Researcher: The target is a DUF6318 domain-containing protein from Mumia, possibly a single domain of it: MTRVGTALAAAVALLSVGACTGEEPAGGDPTTSAPSPRATPSPTPTPAAPTIPPEATEHSADGAAAFVKYYYSAMRYSAMTGDGAILLAASTEECDTCAAMAAYDTKLHKAGGGYEDLPWSPTVTTSQAERDYFVVTTAVTTTPYRYKRRADSPWIEVSPKKRMHLFRVRDTSEGWKVIHLTEQARVPK

The starting design is a 63-residue minibinder: MTYDELVDEGLEVAKEAYANGITEMDDIKGEVKKFLRKNADDEEEAKKVLKDVEIAHYFYRIQ

Co-folded model of the target and the binder:
Amino acid sequence: MTRVGTALAAAVALLSVGACTGEEPAGGDPTTSAPSPRATPSPTPTPAAPTIPPEATEHSADGAAAFVKYYYSAMRYSAMTGDGAILLAASTEECDTCAAMAAYDTKLHKAGGGYEDLPWSPTVTTSQAERDYFVVTTAVTTTPYRYKRRADSPWIEVSPKKRMHLFRVRDTSEGWKVIHLTEQARVPK
Amino acid sequence: MTYDELVDEGLEVAKEAYANGITEMDDIKGEVKKFLRKNADDEEEAKKVLKDVEIAHYFYRIQ
């Protein structure tokens, strides 16, 4: 017989129980405190060059989605280093946005600018085959970050926000490539 | 206006046009050209500014 009474009693510690309910809400919610002065950020180390994960080698909706997640790492590497070669190798010439990002990152670094970080956190929302490519949509956020466009420019502070992106990617003989990248102007399906 | 001021203000013109529903890049560039005709003294400078604005606006759209 047990009663588990085990649990006894002592219960105050009960919380366990289940719904210890009381919890706690810790207040509620995310810290919505007033903005405090930001500490001076430490420089983020230069990232390692990203590599394409094994999952991105499949000719499938899942492979396309994995490649798009990798592409965000290529975008971050380009922004952090000013070296857009990995980004361009994952892109086709018909992708105007892809070319512009690489050119922007190179120009910013040559002007003595830079990013403290570019912390993309993408979630793939859809990945669908079409005739000649896959369409991959993402919901993406960042933590706060800042960058400057030239050595003598003020820092530009970027607040966290949610963005929706649309990629068209093609599986070529040289691997996946982004052929088109844009913001989704409407709510994703 | 300095070169950098032209780029910064040109990018604001592009952002406002985009917010107002002008989405084609050639049309965005048309709005920026109108600003540059009024504010840039040198046509070659205006061409360089326009290219820098175009590049920055592509990045803006996804940032």
């Amino acid at each position: 017989m047990t009663r588990v009474g085990t649990a006894l009693a002592a219960a105050v510690a009960l919380l366990s129980v289940g719904a210890c309910t009381g919890e706690e809400p810790a207040g509620g919610d995310p810290t919505t405190s007033a903005p405090s002065p930001r500490a001076t950020p430490s420089p983020t180390p230069t990232p390692a060059a990203p590599t394409i994960p094994p999952e991105a080698t499949e000719h499938s909706a899942d492979g396309a989605a994995a490649f798009v997640k990798y592409y965000y790492s290529a975008m971050r590497y380009s922004a952090m280093t000013g070296d857009g070669a990995i980004l361009l190798a994952a892109s086709t010439e018909e992708c105007d946005t892809c070319a512009a990002m690489a050119a922007y990152d190179t120009k910013l670094h040559k002007a003595g600018g830079g990013y403290e970080d570019l912390p993309w956190s993408p979630t793939v929302t859809t990945s669908q085959a079409e005739r000649d490519y896959f369409v991959v949509t993402t919901a993406v956020t960042t933590t706060p970050y800042r960058y400057k466009r030239r050595a003598d420019s003020p820092w530009i502070e970027v607040s966290p926000k949610k963005r929706m992106h649309l990629f068209r990617v093609r599986d070529t003989s040289e691997g996946w490539k982004v052929i088109h990248l844009t913001e989704q102007a409407r709510v994703p399906k | 206006m300095t070169y950098d001021e032209l780029v910064d203000e040109g990018l604001e013109v592009a952002k406002e046009a985009y917010a107002n529903g002008i989405t084609e890049m050639d049309d965005i560039k048309g709005e920026v050209k109108k600003f540059l005709r009024k504010n840039a003294d040198d046509e070659e400078e205006a061409k360089k500014v326009l290219k820098d604005v175009e590049i920055a606006h592509y990045f803006y759209r996804i940032q």

How does it sit?

Modeller: Mainly on its third helix. Binder I55, A56, Y58 and F59 lie along the target helix spanning D96 to Y104, while binder I62 reaches target M101, H165 and L181. Binder D4, D8 and D52 form salt bridges with target R150, R149 and K107, respectively. Every structure and binding outcome here is computed rather than measured.

Researcher: What is expected of the first trial, D4T with I62N?

Modeller: Binding is likely much impaired relative to the start. The variant has no reliable placement. Threonine removes the charge facing target R150, and asparagine puts a polar group in a largely hydrophobic site, so either replacement could be responsible.

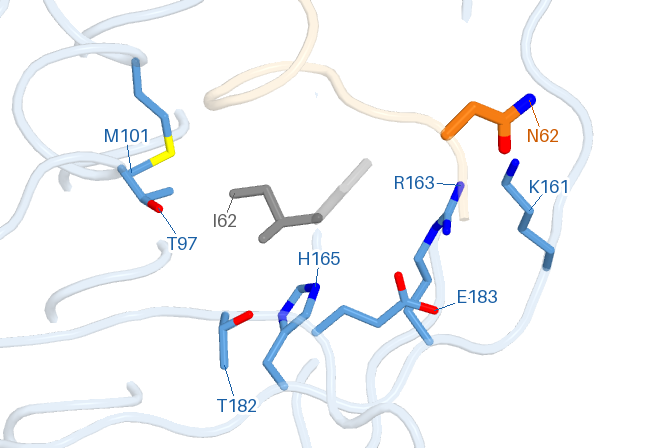
I62N overlaid on the earlier pose near target T97, M101 and H165, with the old side chain gray, the new orange and target residues blue. In every panel, a dashed line is a polar contact in that particular model; the text counts only contacts that most of the models share.

Researcher: Up, down or flat for F59Y?

Modeller: Up, by a large predicted margin. Phenylalanine rests against target Y104 and Y115. Tyrosine keeps Y104, meets M101 and hydrogen-bonds to D105, while the binder shifts and its Q63 gains a hydrogen bond to target Y115. The added hydroxyl probably supplies a polar partner without sacrificing ring packing. This becomes the best design so far.

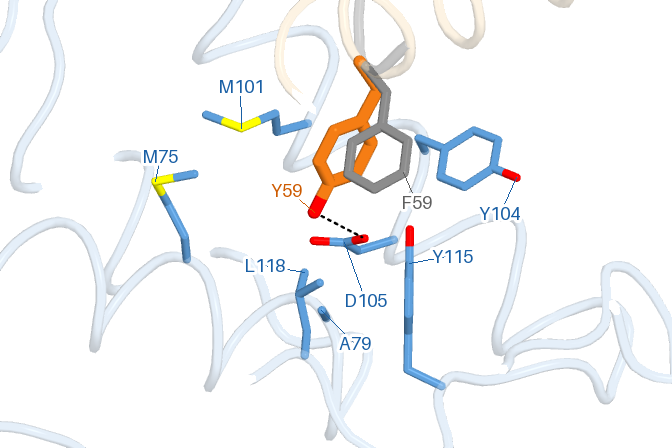
F59Y among target M101, Y104, D105 and Y115.

Researcher: Is D4E worse than that design?

Modeller: No, it is predicted to be equivalent. The longer acid only grazes target R150, losing the salt bridge. In the shifted pose, binder Q63 gains a hydrogen bond to target Y145, while binder I62 leaves target L181. D4 stays.

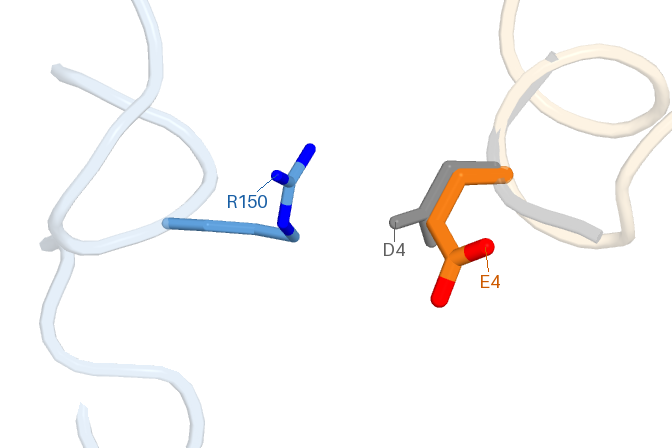
D4E beside target R150.

Researcher: How does D8L compare in affinity?

Modeller: It is expected to fall far short of the best design so far. The salt bridge to target R149 gives way to leucine packing against target Y104 and L108. The binder moves, and its I55 loses target A103 and Y104, suggesting that the new hydrophobic contact disrupts a better arrangement.

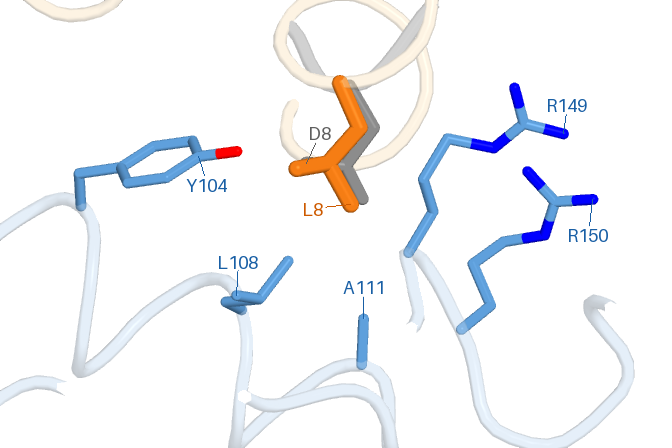
D8L near target Y104, L108 and R149, with the old binder overlaid on the new pose.

Researcher: What is the outlook for A56Y?

Modeller: Binding is likely impaired. Tyrosine keeps alanine's contact with target Y104 and adds R149, but the pose changes and binder Y59 loses its hydrogen bond and packing with target D105. A small residue here may let the helix seat properly.

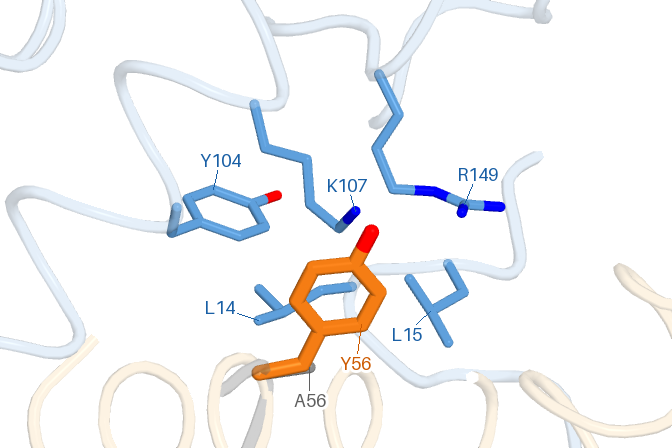
A56Y near target Y104, K107 and R149, with the old binder overlaid on the new pose.

Researcher: Which way does binding go with D4N and Y58R?

Modeller: Up, in the prediction. Asparagine still touches target R150, without the salt bridge. Arginine trades tyrosine's hydrogen bond to target D96 for a salt bridge, keeping A100 but losing T97. The pose adjusts, and binder Q63 hydrogen-bonds to target Y145. The new charge pair plausibly helps, though neither replacement is isolated. Both join F59Y in the best design so far.

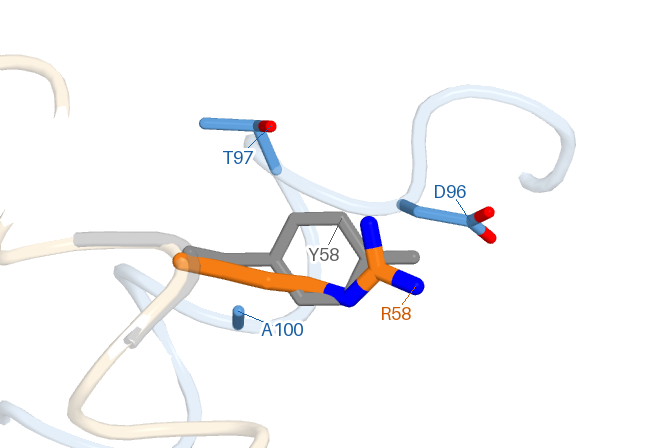
Y58R beside target D96, T97 and A100.

Researcher: Is K38A with D41P worse?

Modeller: No, computed binding is equivalent. Position 38, in the binder's second helix, and position 41, in a loop, make no lasting target contact before or after. Neither replacement is kept.

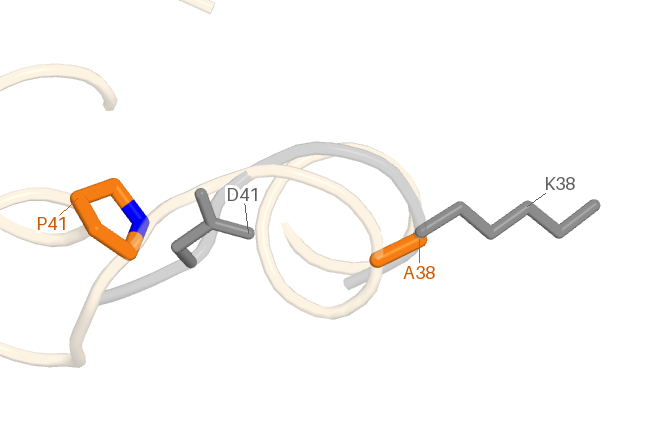
K38A and D41P, with no target residue close enough to draw.

Researcher: How does K38A compare when paired with K48A?

Modeller: It closely matches the best design so far in predicted affinity. Neither the lysines nor the alanines engage the target steadily. Binder I62 loses contact with target M101 at no evident cost, and the design stays unchanged.

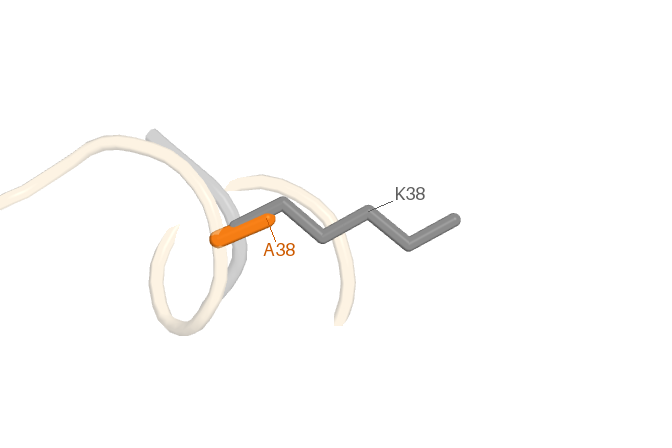
K38A, with no target residue within drawing range.

Researcher: What should I expect from I55L with R61D?

Modeller: Much weaker predicted binding. Leucine touches target A100, A103 and Y104, as isoleucine does. Binder R61, also in the third helix, only brushes target R163 and E183, whereas aspartate makes a backbone hydrogen bond to R163 and a salt bridge to R186. The pose shifts, but these contacts don't explain the loss.

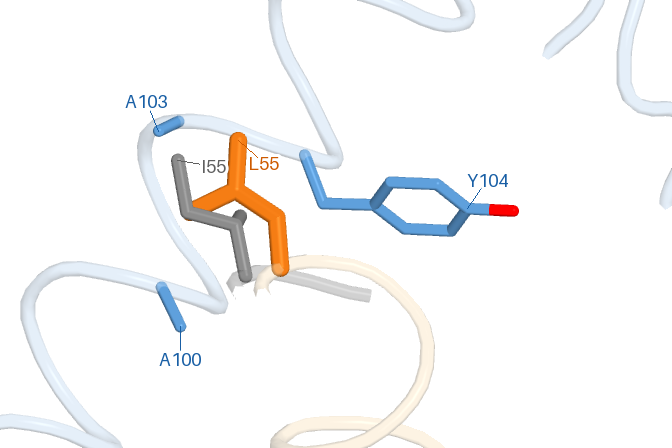
I55L against target A100, A103 and Y104.

Researcher: Up, down or flat for K38A alone?

Modeller: Flat, as modelled. Neither side chain has a stable partner on the target, and K38 stays.

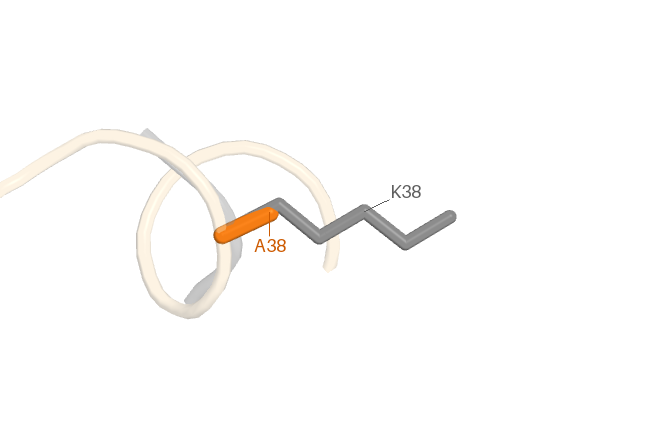
K38A, with no target residue nearby to show.

Researcher: Is I62R worse than the best design so far?

Modeller: Yes, it is predicted to be far worse. Isoleucine nestles among target T97, M101, H165, L181 and T182, with a backbone hydrogen bond to H165. With arginine, no dependable pose emerges. A long, charged side chain probably cannot be accommodated there.

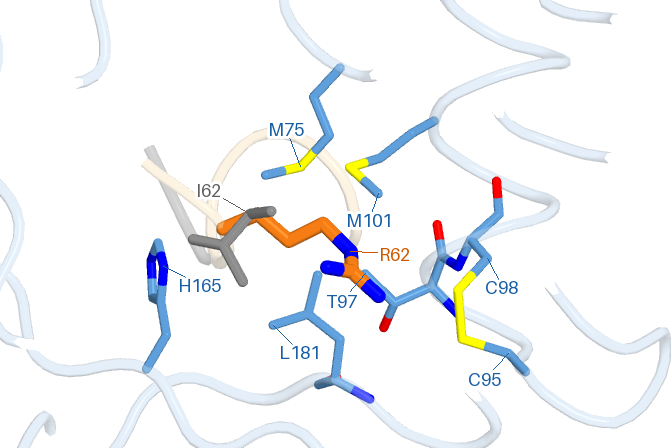
I62R overlaid on the earlier pose near target M101, H165 and L181.

Researcher: How does E5F with E12D compare?

Modeller: It falls short in computed affinity. Both sit in the binder's first helix. Position 5 has no persistent target contact either way, and shortening E12 removes a glancing one with target R149. That small change doesn't clearly explain the result.

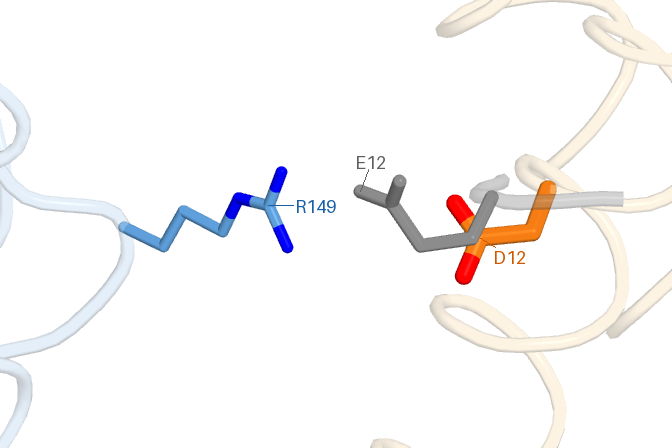
E12D near target R149.

Researcher: What is the expectation for D52L with I62R?

Modeller: Binding is likely greatly impaired. Leucine cannot keep the salt bridge to target K107, and the binder again cannot be placed with confidence. Since I62R alone has that effect, the cost of D52L is unknown.

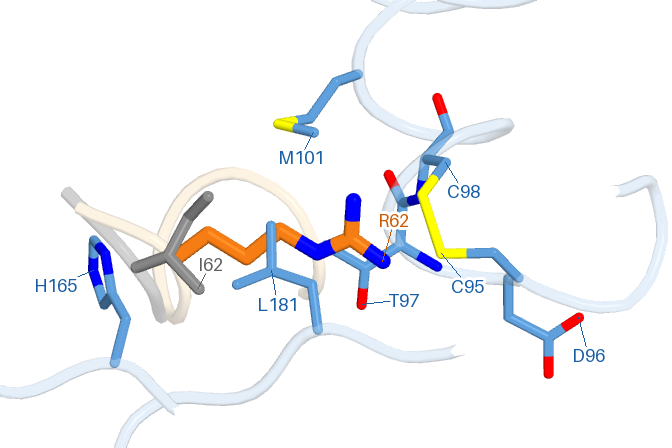
I62R overlaid on the earlier pose near target D96, T97, M101 and H165.

Researcher: Which direction for Y59I with R61K?

Modeller: Sharply down, by prediction. Isoleucine touches target A100, M101 and Y104, but loses Y115, L118 and the hydrogen bond to D105. Lysine, like arginine, only skims target R163 and E183. The binder shifts, and its Q63 loses the hydrogen bond to target Y145. Removing tyrosine seems the likelier cause, though the pair isn't separated.

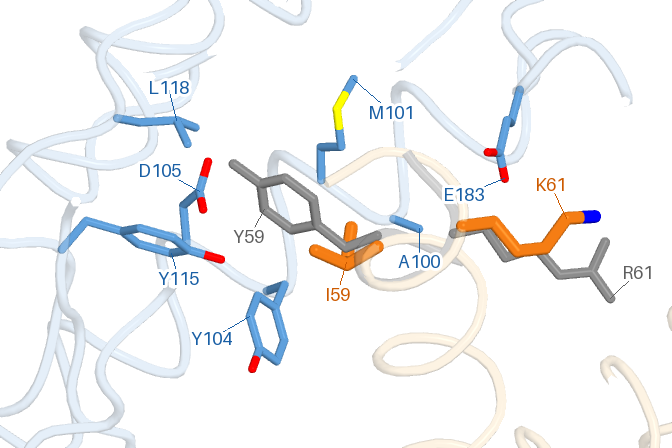
Y59I and R61K with target M101, Y104, D105 and E183.

Researcher: Is D52N with I62F worse?

Modeller: Yes, modelled binding is far worse. Asparagine stays against target K107 without the salt bridge. Phenylalanine keeps most of isoleucine's contacts and reaches target M75 and W120, but binder R58 loses its salt bridge to target D96. Lost charge pairing, extra bulk or both could be responsible.

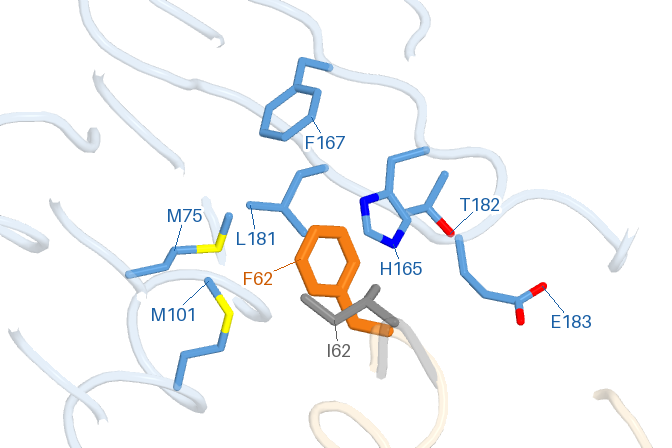
I62F among target M75, M101, H165 and L181.

Researcher: How does L11E with R58F measure up?

Modeller: Its expected affinity falls short. In the first helix, glutamate turns a faint contact with target R149 into a salt bridge. Phenylalanine touches target T97, giving up arginine's contacts with D96 and A100. Binder R61 gains a salt bridge to target E183, but binder D52 loses its own to target K107. The new pairs apparently don't offset the losses.

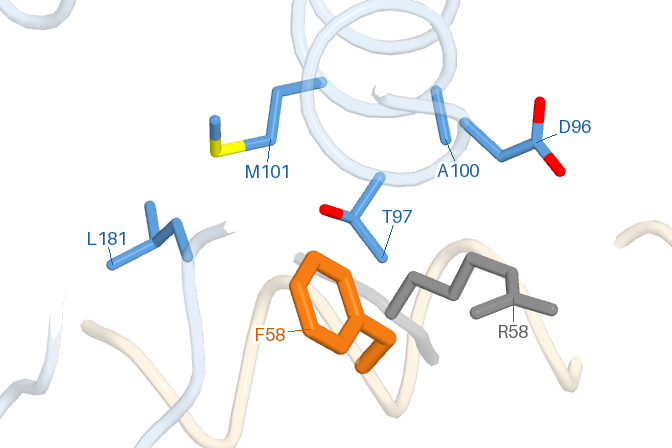
R58F near target D96, T97 and A100.

Researcher: What is expected of L11F?

Modeller: Binding is likely comparable to the best design so far. Both side chains only brush target R149. Binder K15 no longer sits close to that like charge, with no evident benefit, so L11 stays.

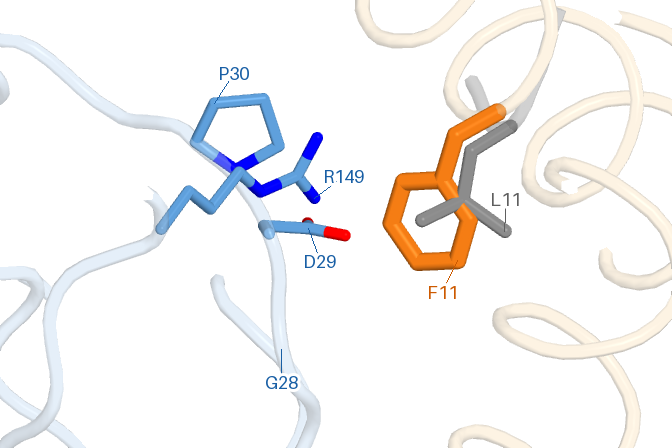
L11F near target R149, D29 and P30.

Researcher: Which design is best overall?

Modeller: The one carrying D4N, Y58R and F59Y, with a confidently modelled interface and far better predicted binding than the start: MTYNELVDEGLEVAKEAYANGITEMDDIKGEVKKFLRKNADDEEEAKKVLKDVEIAHRYYRIQ

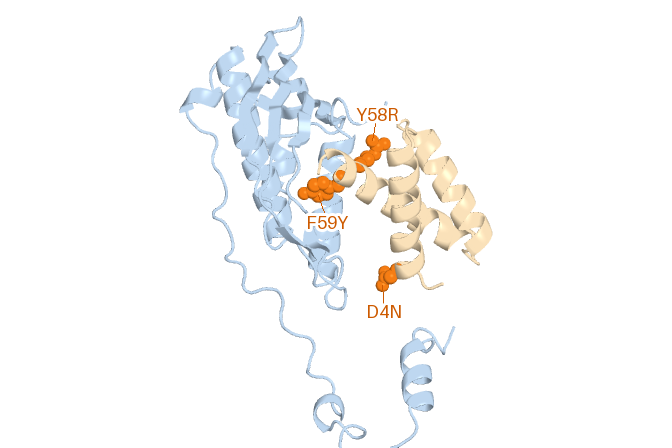
The final complex, with the target pale blue, the binder pale orange and the side chains changed by D4N, Y58R and F59Y as orange spheres.

Researcher: What does this target want from a binder?

Modeller: The predictions favor a closely seated third helix. The clearest preference is tyrosine at binder position 59, combining aromatic packing with a hydrogen bond to target D105. Around it, they favor keeping hydrophobic isoleucines at 55 and 62, a small residue at 56, and Q63 for hydrogen bonds to target Y115 and Y145.

At the edges, they favor complementary charges: an acid at 8 for target R149 and R150 and, less certainly because those replacements come in pairs, an acid at 52 for target K107 and arginine at 58 for target D96. Binder position 4 need not be charged, and 38, 41 and 48 tolerate the replacements tried.

They disfavor arginine at 62, tyrosine's bulk at 56 and leucine at 8. Added contacts seem a poor trade when they pull the third helix away from its partners.